Side-chain swaps in a minibinder against a Glycera globin

The target was the monomeric globin component M-IV from Glycera dibranchiata.

Target sequence: MGLSAAQRQVVASTWKDIAGSDNGAGVGKECFTKFLSAHHDIAAVFGFSGASDPGVADLGAKVLAQIGVAVSHLGDEGKMVAEMKAVGVRHKGYGYKHIKAEYFEPLGASLLSAMEHRIGGKMTAAAKDAWAAAYADISGALISGLQS

Starting binder sequence: MSKEEFMEAFRKKLAALLKDFRKDFKELISNPESDDEKFEKFMEKYYKKFMKIYEDYMRRSKDEETRRELEEYFKFFMMILMFAPIIFNFMMQ

Backbone model:
Amino acid sequence: MGLSAAQRQVVASTWKDIAGSDNGAGVGKECFTKFLSAHHDIAAVFGFSGASDPGVADLGAKVLAQIGVAVSHLGDEGKMVAEMKAVGVRHKGYGYKHIKAEYFEPLGASLLSAMEHRIGGKMTAAAKDAWAAAYADISGALISGLQS
Amino acid sequence: MSKEEFMEAFRKKLAALLKDFRKDFKELISNPESDDEKFEKFMEKYYKKFMKIYEDYMRRSKDEETRRELEEYFKFFMMILMFAPIIFNFMMQ
Repeated sequence: MGLSAAQRQVVASTWKDIAGSDNGAGVGKECFTKFLSAHHDIAAVFGFSGASDPGVADLGAKVLAQIGVAVSHLGDEGKMVAEMKAVGVRHKGYGYKHIKAEYFEPLGASLLSAMEHRIGGKMTAAAKDAWAAAYADISGALISGLQS
Repeated sequence: MSKEEFMEAFRKKLAALLKDFRKDFKELISNPESDDEKFEKFMEKYYKKFMKIYEDYMRRSKDEETRRELEEYFKFFMMILMFAPIIFNFMMQ
């Protein structure tokens, strides 16, 4: 469904702390390091050799930067979802017909964990629920556009 | 063929494909003349190659545990396909 007004406010305010001085790059690096470590055997086949792989840091920084762009639209009802869908539509293609939002649930768990590690007590139960909803909306919108 | 040998053969074929994927993707994102059409052709090429390997091994698998293991690679490849547009989109801004 979407985020409530209270959830949008919590995501926007906690994003400032998550972004810090590096637009979220540190959180992104930690998120993907945790995710790839949890899937070590598969990650190795894909060429990820460990936590210090500079490609992991770069990927994490770019993903968090995109989340930041998406979150910047929360003040305008429906705009976050519309903008993320537009990203998908621009890059839509043959290969995306089998992607399901559920495939991204483990990555979402790693992201919430990395956010909590970095902002501590500001990641309240309400903030976790709000970010889970935001992540579902962002990833779902992107997938919807890619499959259009 | 043992289950271990079957999965190792799959992993070796996939690893070879992904080495080519990474090389071609680095070339694509490093070229300032890359465009949406070249990106789409790149993605289609590697999706088709992956699916050919994946579907062959899924069809030949003998038990549910092996199919579940293959499906974890499928899910991971689908996620990689999703990250490529994010990276490419940043480059073209």

Nothing was measured in the laboratory: all structures and all effects on binding were predicted by a model.

1. Bearing the Asn89→Glu swap, the binder was predicted to bind the target more strongly. In the binder's third helix, Asn89 had hydrogen-bonded to the target's Arg90 and rested against its His91. Glutamate formed a salt bridge with Arg90, hydrogen-bonded to His91 and reached the target's Val87. The gain probably came from placing a negative charge beside the arginine. This variant became the incumbent, the best design so far.

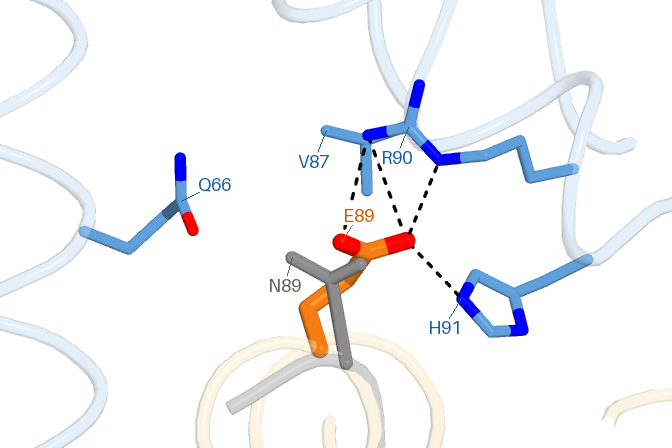
Asn89→Glu is shown with the old side chain in gray, the new one in orange, and target residues Gln66, Val87, Arg90 and His91 in blue. In every panel, a dashed line is a polar contact in that particular model; the text counts only contacts that most of the models share.

2. Ile87→Met left the binder about as potent as the incumbent in predicted binding. Both side chains, in the third helix, lay against the target's Leu59 and Lys62. The site apparently accepted a branched or an unbranched hydrophobic group equally well, and Ile87 stayed.

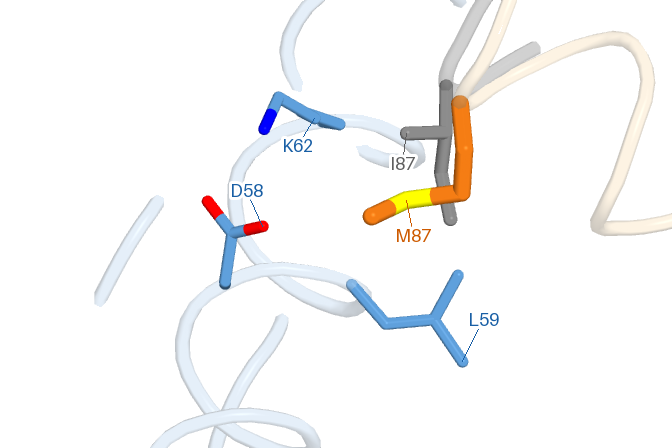
Ile87→Met is shown near target residues Asp58, Leu59 and Lys62.

3. Following Glu89→Lys, the complex showed greatly impaired binding in the model. Lysine kept none of glutamate's links to the target's Val87, Arg90 and His91, and found no lasting partner. The binder also shifted: in its first helix, Arg11 and Leu14 left the target's Val45–Phe46 patch, while Phe21 and Arg22 moved onto it. Taken with the result for asparagine, this suggested that the site beside Arg90 preferred a negative charge to a neutral group and tolerated a positive one poorly. Glu89 was retained.

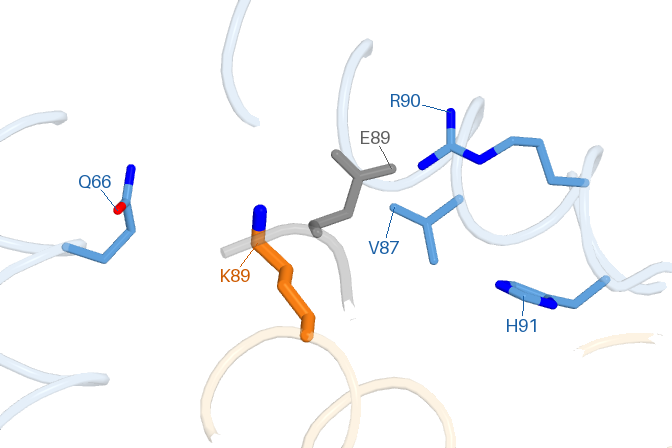
Glu89→Lys is shown near target residues Gln66, Val87, Arg90 and His91.

4. Against the target, the Leu14→Phe variant was predicted to perform worse than the incumbent. Leu14, in the first helix, had nestled against the target's Val45 and Phe46, whereas phenylalanine made no persistent contact. The binder moved again, bringing its Phe21 onto that patch and separating its Leu18 from Phe46. The rigid ring may have fitted poorly where leucine had sat, and the swap was dropped.

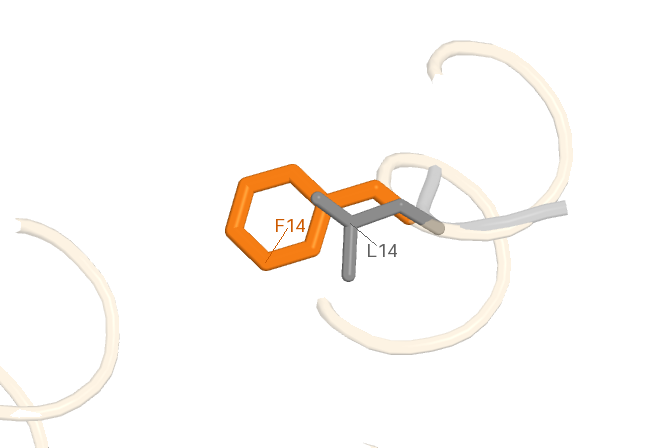
Leu14→Phe is shown with the old binder laid onto the new pose and no target residue near enough to draw.

5. For the Arg11→Glu variant, the computed verdict was an impaired binder. Arg11, also in the first helix, had leaned on the target's Val45, but glutamate did not engage the target. In the shifted pose, the binder's Leu14 and Leu18 lost hydrophobic contacts as its Phe21 and Arg22 gained others. No salt bridge to the target had been broken, so the cost may have lain in packing or in the seating of the helix. Arg11 stayed.

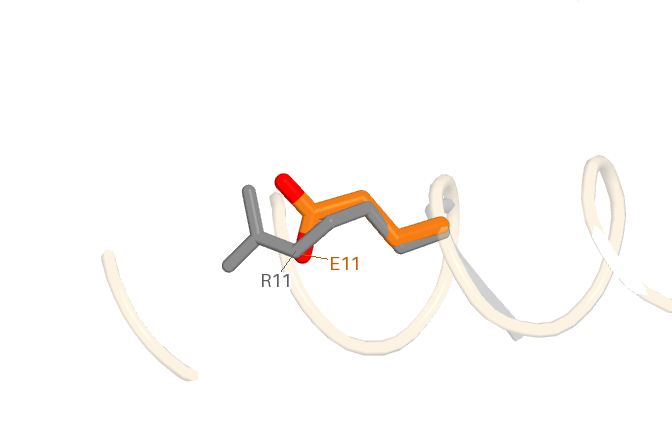
Arg11→Glu is shown with the old binder overlaid on the new pose and no target residue within drawing range.

6. Bearing Phe39→Leu + Phe77→Trp, the binder was expected to bind far less strongly. In the second helix, leucine preserved Phe39's contact with the target's His91. In the third, tryptophan lost Phe77's contact with the target's Phe46, and the first helix shifted much as before. An oversized ring at position 77 was a plausible cause, but the swaps were not tested apart. Neither was kept.

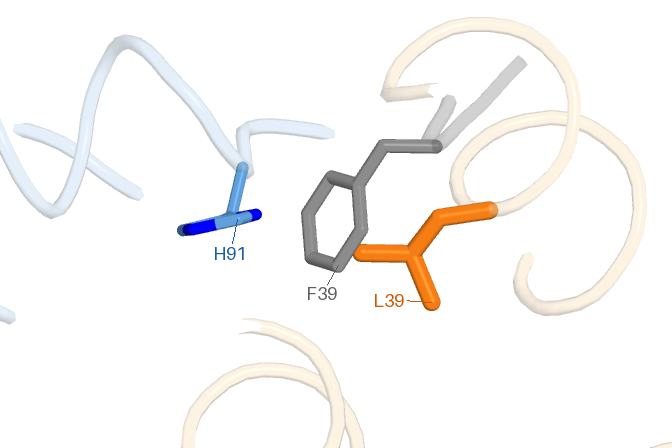
Phe39→Leu is shown beside the target's His91.

7. Arg11→Ala + Pro85→Ser rendered the binder less potent than the incumbent in predicted binding. Alanine gave up the contact with the target's Val45, and the pose shifted. Pro85, in the third helix, had touched the target's His91, Tyr96 and Leu146; serine held only Tyr96, though it added a hydrogen bond there. That bond may have been poor compensation for lost nonpolar surface, but either swap could have caused the decline. Both were discarded.

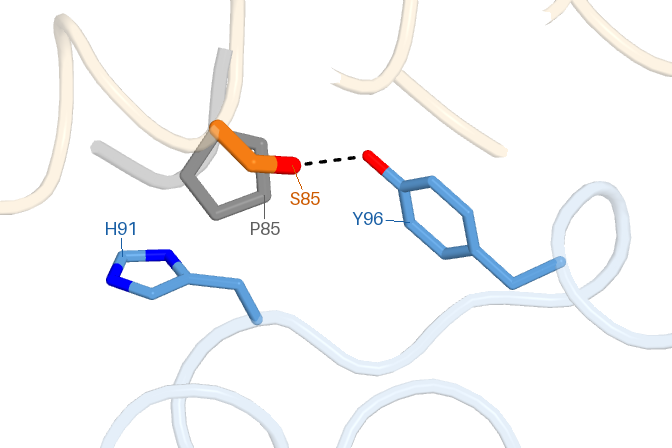
Pro85→Ser is shown near target residues His91 and Tyr96, with the old binder laid onto the new pose.

8. Following Arg22→Met, the modelled complex showed impaired binding. Arg22, in the first helix, had hydrogen-bonded to the backbone of the target's Phe46. The methionine side chain could donate no such bond and made no stable contact in its place. Loss of this polar anchor probably explained the result, and Arg22 was kept.

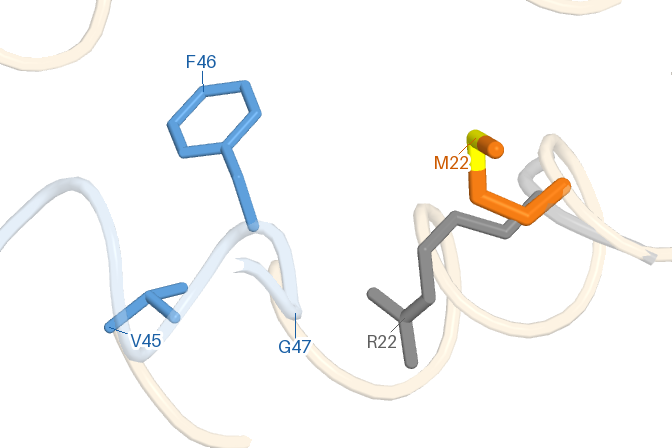
Arg22→Met is shown near target residues Val45, Phe46 and Gly47.

9. Against the target, the Glu44→Asp + Pro85→Phe variant was predicted to outperform the incumbent. Glu44, in the second helix, had lacked a regular partner; the shorter aspartate met the target's Gly93 and Tyr94 and hydrogen-bonded to the Tyr94 backbone. Phenylalanine kept proline's contacts with the target's His91, Tyr96 and Leu146 and extended to Leu142, plausibly filling a hydrophobic recess more fully. The credit could not be divided between the swaps.

The binder also shifted, its Phe21 replacing Arg11 and Leu14 at the Val45–Phe46 patch and its Arg22 bonding to the backbone of the target's Ala44. A similar movement had accompanied weaker variants, so the shift alone was no guide to quality. Both swaps entered the incumbent.

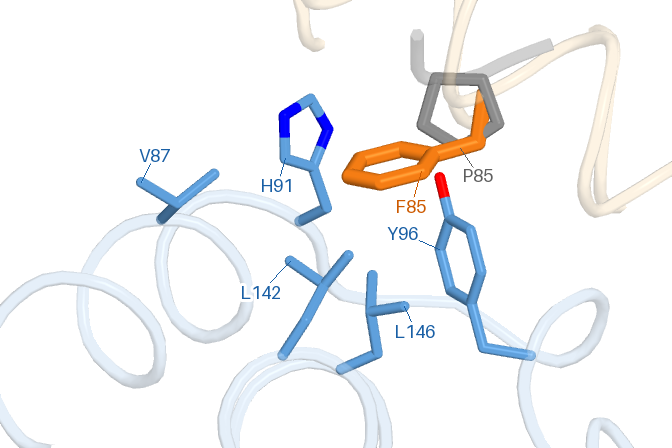
Pro85→Phe is shown among target residues Val87, His91, Tyr96, Leu142 and Leu146, with the old binder laid onto the new pose.

10. For the Glu40→Asp variant, the predicted verdict was an improved binder. Glu40, in the second helix, had hydrogen-bonded to the target's His91 and Tyr96 and lain against its Lys92. Aspartate preserved all of this and added a hydrogen bond to the Lys92 backbone, although the binder's Asp44 lost its packing against Tyr94. With the charge unchanged, the shorter side chain probably placed its carboxylate better against this target loop. Asp40 was carried forward.

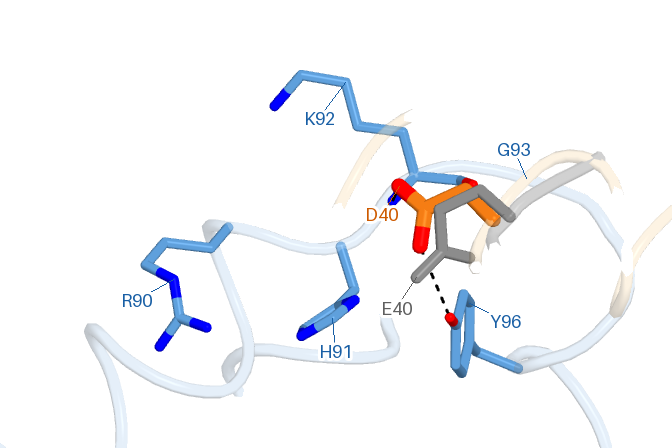
Glu40→Asp is shown beside target residues Arg90, His91, Lys92, Gly93 and Tyr96.

11. Bearing Ser61→Asn + Phe76→Met, the binder was predicted to bind with essentially unchanged strength. Position 61, in a binder loop, stayed clear of the target with either residue. In the third helix, Phe76 had touched the target's Asp41 and Ile42; methionine kept only Asp41, and the binder's Ile80 also parted from Ile42. These contacts seemed to matter little, unless the loop swap offset their loss. The incumbent stood.

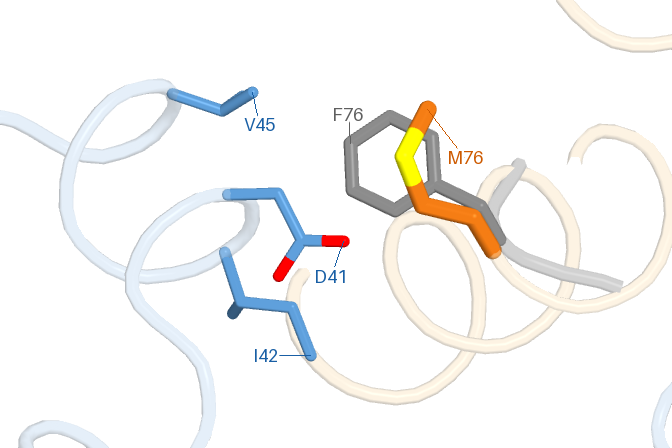
Phe76→Met is shown near target residues Asp41, Ile42 and Val45.

12. Phe21→Val + Met78→Glu made the binder less potent than the incumbent in modelled binding. Phe21 had covered the target's Val45 and Phe46, whereas the small valine only grazed Val45. In the third helix, glutamate remained against the target's His98 and Tyr103, as Met78 had been, but the binder's Met82 lost the target's Ile99. Reduced hydrophobic cover, a charge against the rings, or both may have been responsible. Neither swap was adopted.

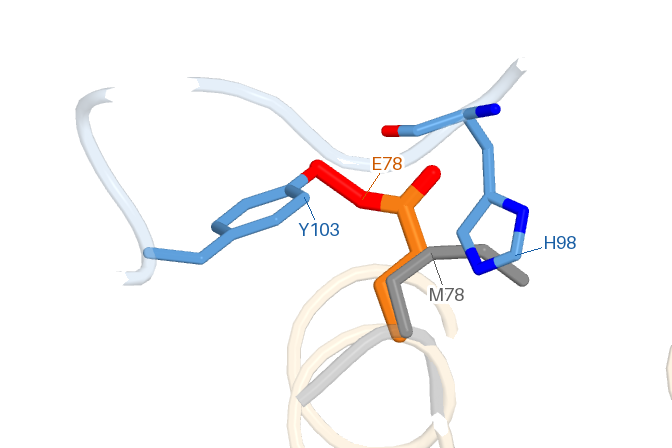
Met78→Glu is shown beside target residues His98 and Tyr103.

13. Following Met79→Leu + Phe85→Tyr, the complex showed weaker predicted binding. In the third helix, leucine kept Met79's contacts with the target's Ile42 and Tyr103 but no longer reached Phe35. Tyrosine had the same neighbours as Phe85, bringing a hydroxyl near the target's Leu142 and Leu146 without gaining a hydrogen bond to the target. The binder's Phe76 and Phe90 also lost touch with the target's Ile42 and Lys62, respectively. Shorter reach or an unsatisfied hydroxyl could have explained the decline, and both swaps were set aside.

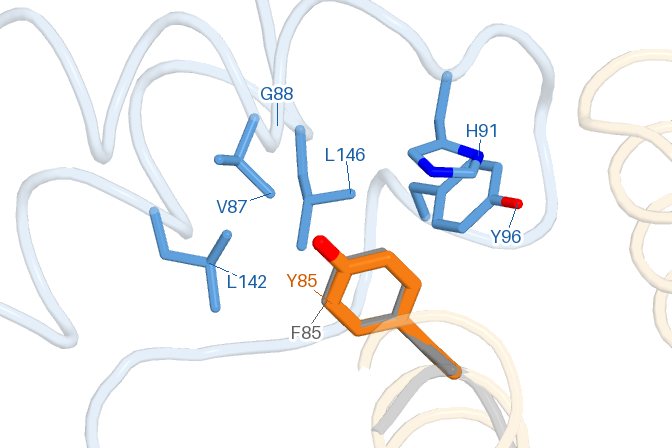
Phe85→Tyr is shown among target residues Val87, Gly88, His91, Tyr96, Leu142 and Leu146.

14. Against the target, the Tyr47→Gly variant was predicted to perform on par with the incumbent. Tyr47, in the second helix, had lain along the target's Tyr94, Gly95 and His98 and hydrogen-bonded to His98. Glycine merely brushed Tyr94, while the binder's Met51 moved into contact with it. That may have been partial compensation, but the contacts did not fully explain why losing a whole ring cost so little. Tyr47 remained.

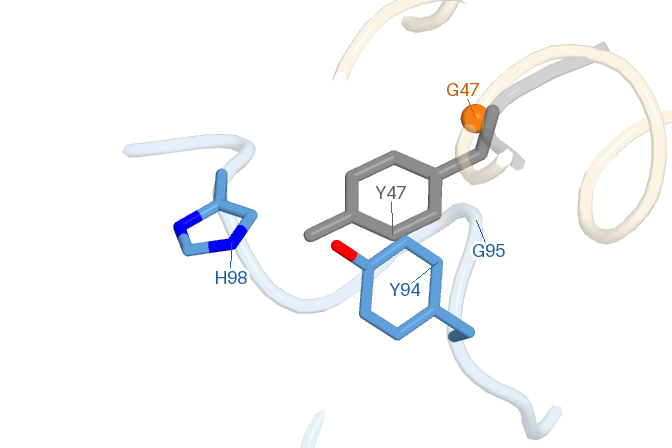
Tyr47→Gly is shown near target residues Tyr94, Gly95 and His98.

15. For the Phe25→Met + Met78→Arg variant, the modelled verdict was an impaired binder. In the first helix, methionine maintained Phe25's contact with the target's Phe46. Arg78 stayed against the target's His98 and Tyr103 and hydrogen-bonded to Tyr103, but brought a positive charge close to the target's Lys100; the binder's Phe74 also lost His98. Repulsion might have contributed, yet glutamate at position 78 had also appeared in a weaker variant. A preference for an uncharged side chain fitted both results, although neither isolated it. The incumbent was kept.

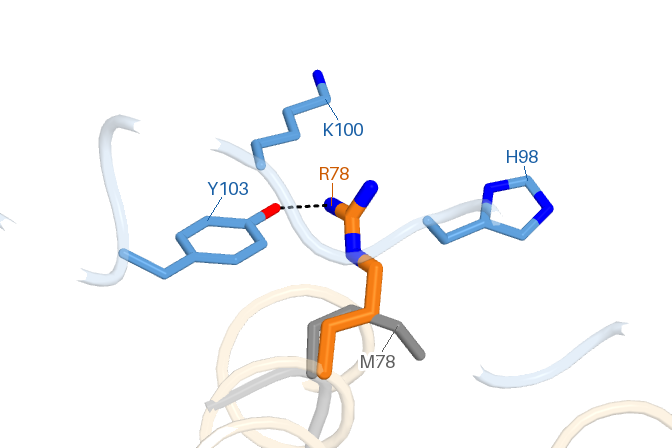
Met78→Arg is shown near target residues His98, Lys100 and Tyr103.

16. Bearing the Met82→Ala swap, the binder was predicted to bind less strongly. Met82, in the third helix, had fitted among the target's Ile99, Tyr103 and Phe104, and alanine could not reach Tyr103. The binder's Ile86 gained contact with Phe104, while its Phe76 lost the target's Ile42. The methyl group probably left this hydrophobic site underfilled, and Met82 was retained.

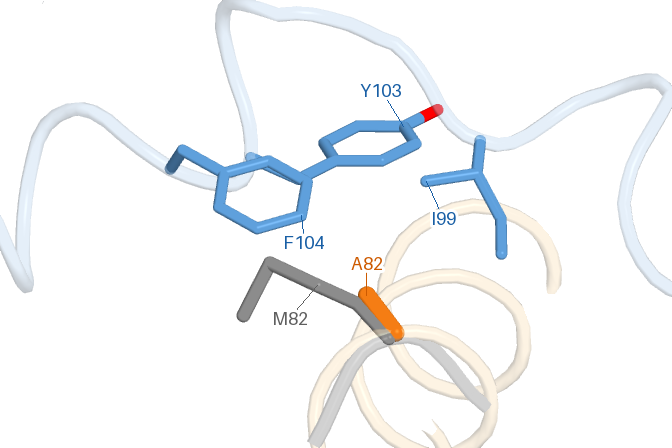
Met82→Ala is shown among target residues Ile99, Tyr103 and Phe104.

The best design overall was variant 10, carrying Glu40→Asp + Glu44→Asp + Pro85→Phe + Asn89→Glu. It was predicted to bind far better than the starting binder, and its interface was modelled with confidence.

Final binder sequence: MSKEEFMEAFRKKLAALLKDFRKDFKELISNPESDDEKFDKFMDKYYKKFMKIYEDYMRRSKDEETRRELEEYFKFFMMILMFAFIIFEFMMQ

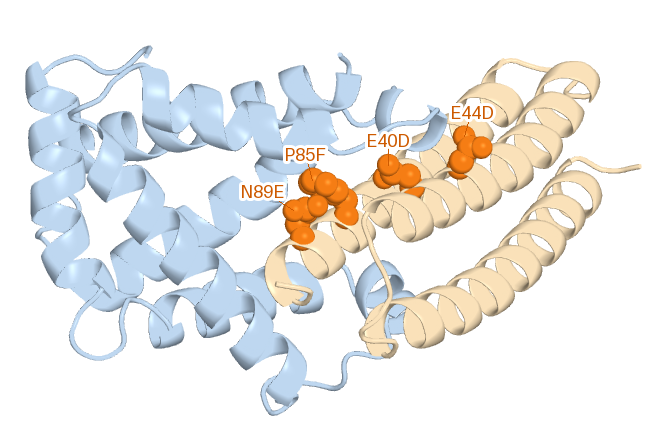
The whole final complex is shown with the target in pale blue, the binder in pale orange, and side chains that differ from the start as orange spheres.

The predictions favored a binder with a hydrophobic third helix and well-placed acidic groups facing the target's Arg90–Tyr96 stretch. The clearest preferences, each supported by a single swap, were glutamate at binder position 89 for Arg90 and His91, aspartate at 40 for the His91–Tyr96 loop, a hydrogen-bond donor such as arginine at 22 for the backbone around Ala44–Phe46, and a long nonpolar side chain at 82 for Ile99, Tyr103 and Phe104.

Paired swaps gave more tentative support to binder Asp44 against the Tyr94 backbone, Phe85 against Leu142 and Leu146, Phe21 over Val45 and Phe46, and methionines at 78 and 79 beside Tyr103. The binder's Phe83 sat in a broad hydrophobic site including the target's Phe32, Phe35 and Leu59, but was never varied. Binder positions 47, 76 and 87 appeared tolerant of the replacements tried.

Above all, the predictions disfavored a positive charge at binder position 89, followed by loss of the donor at 22 or of bulk at 82. Before the pose changed, they also disfavored glutamate at 11 and phenylalanine at 14. Charge at 78, tryptophan at 77 and a hydroxyl at 85 were suspect, though each was seen only alongside another swap.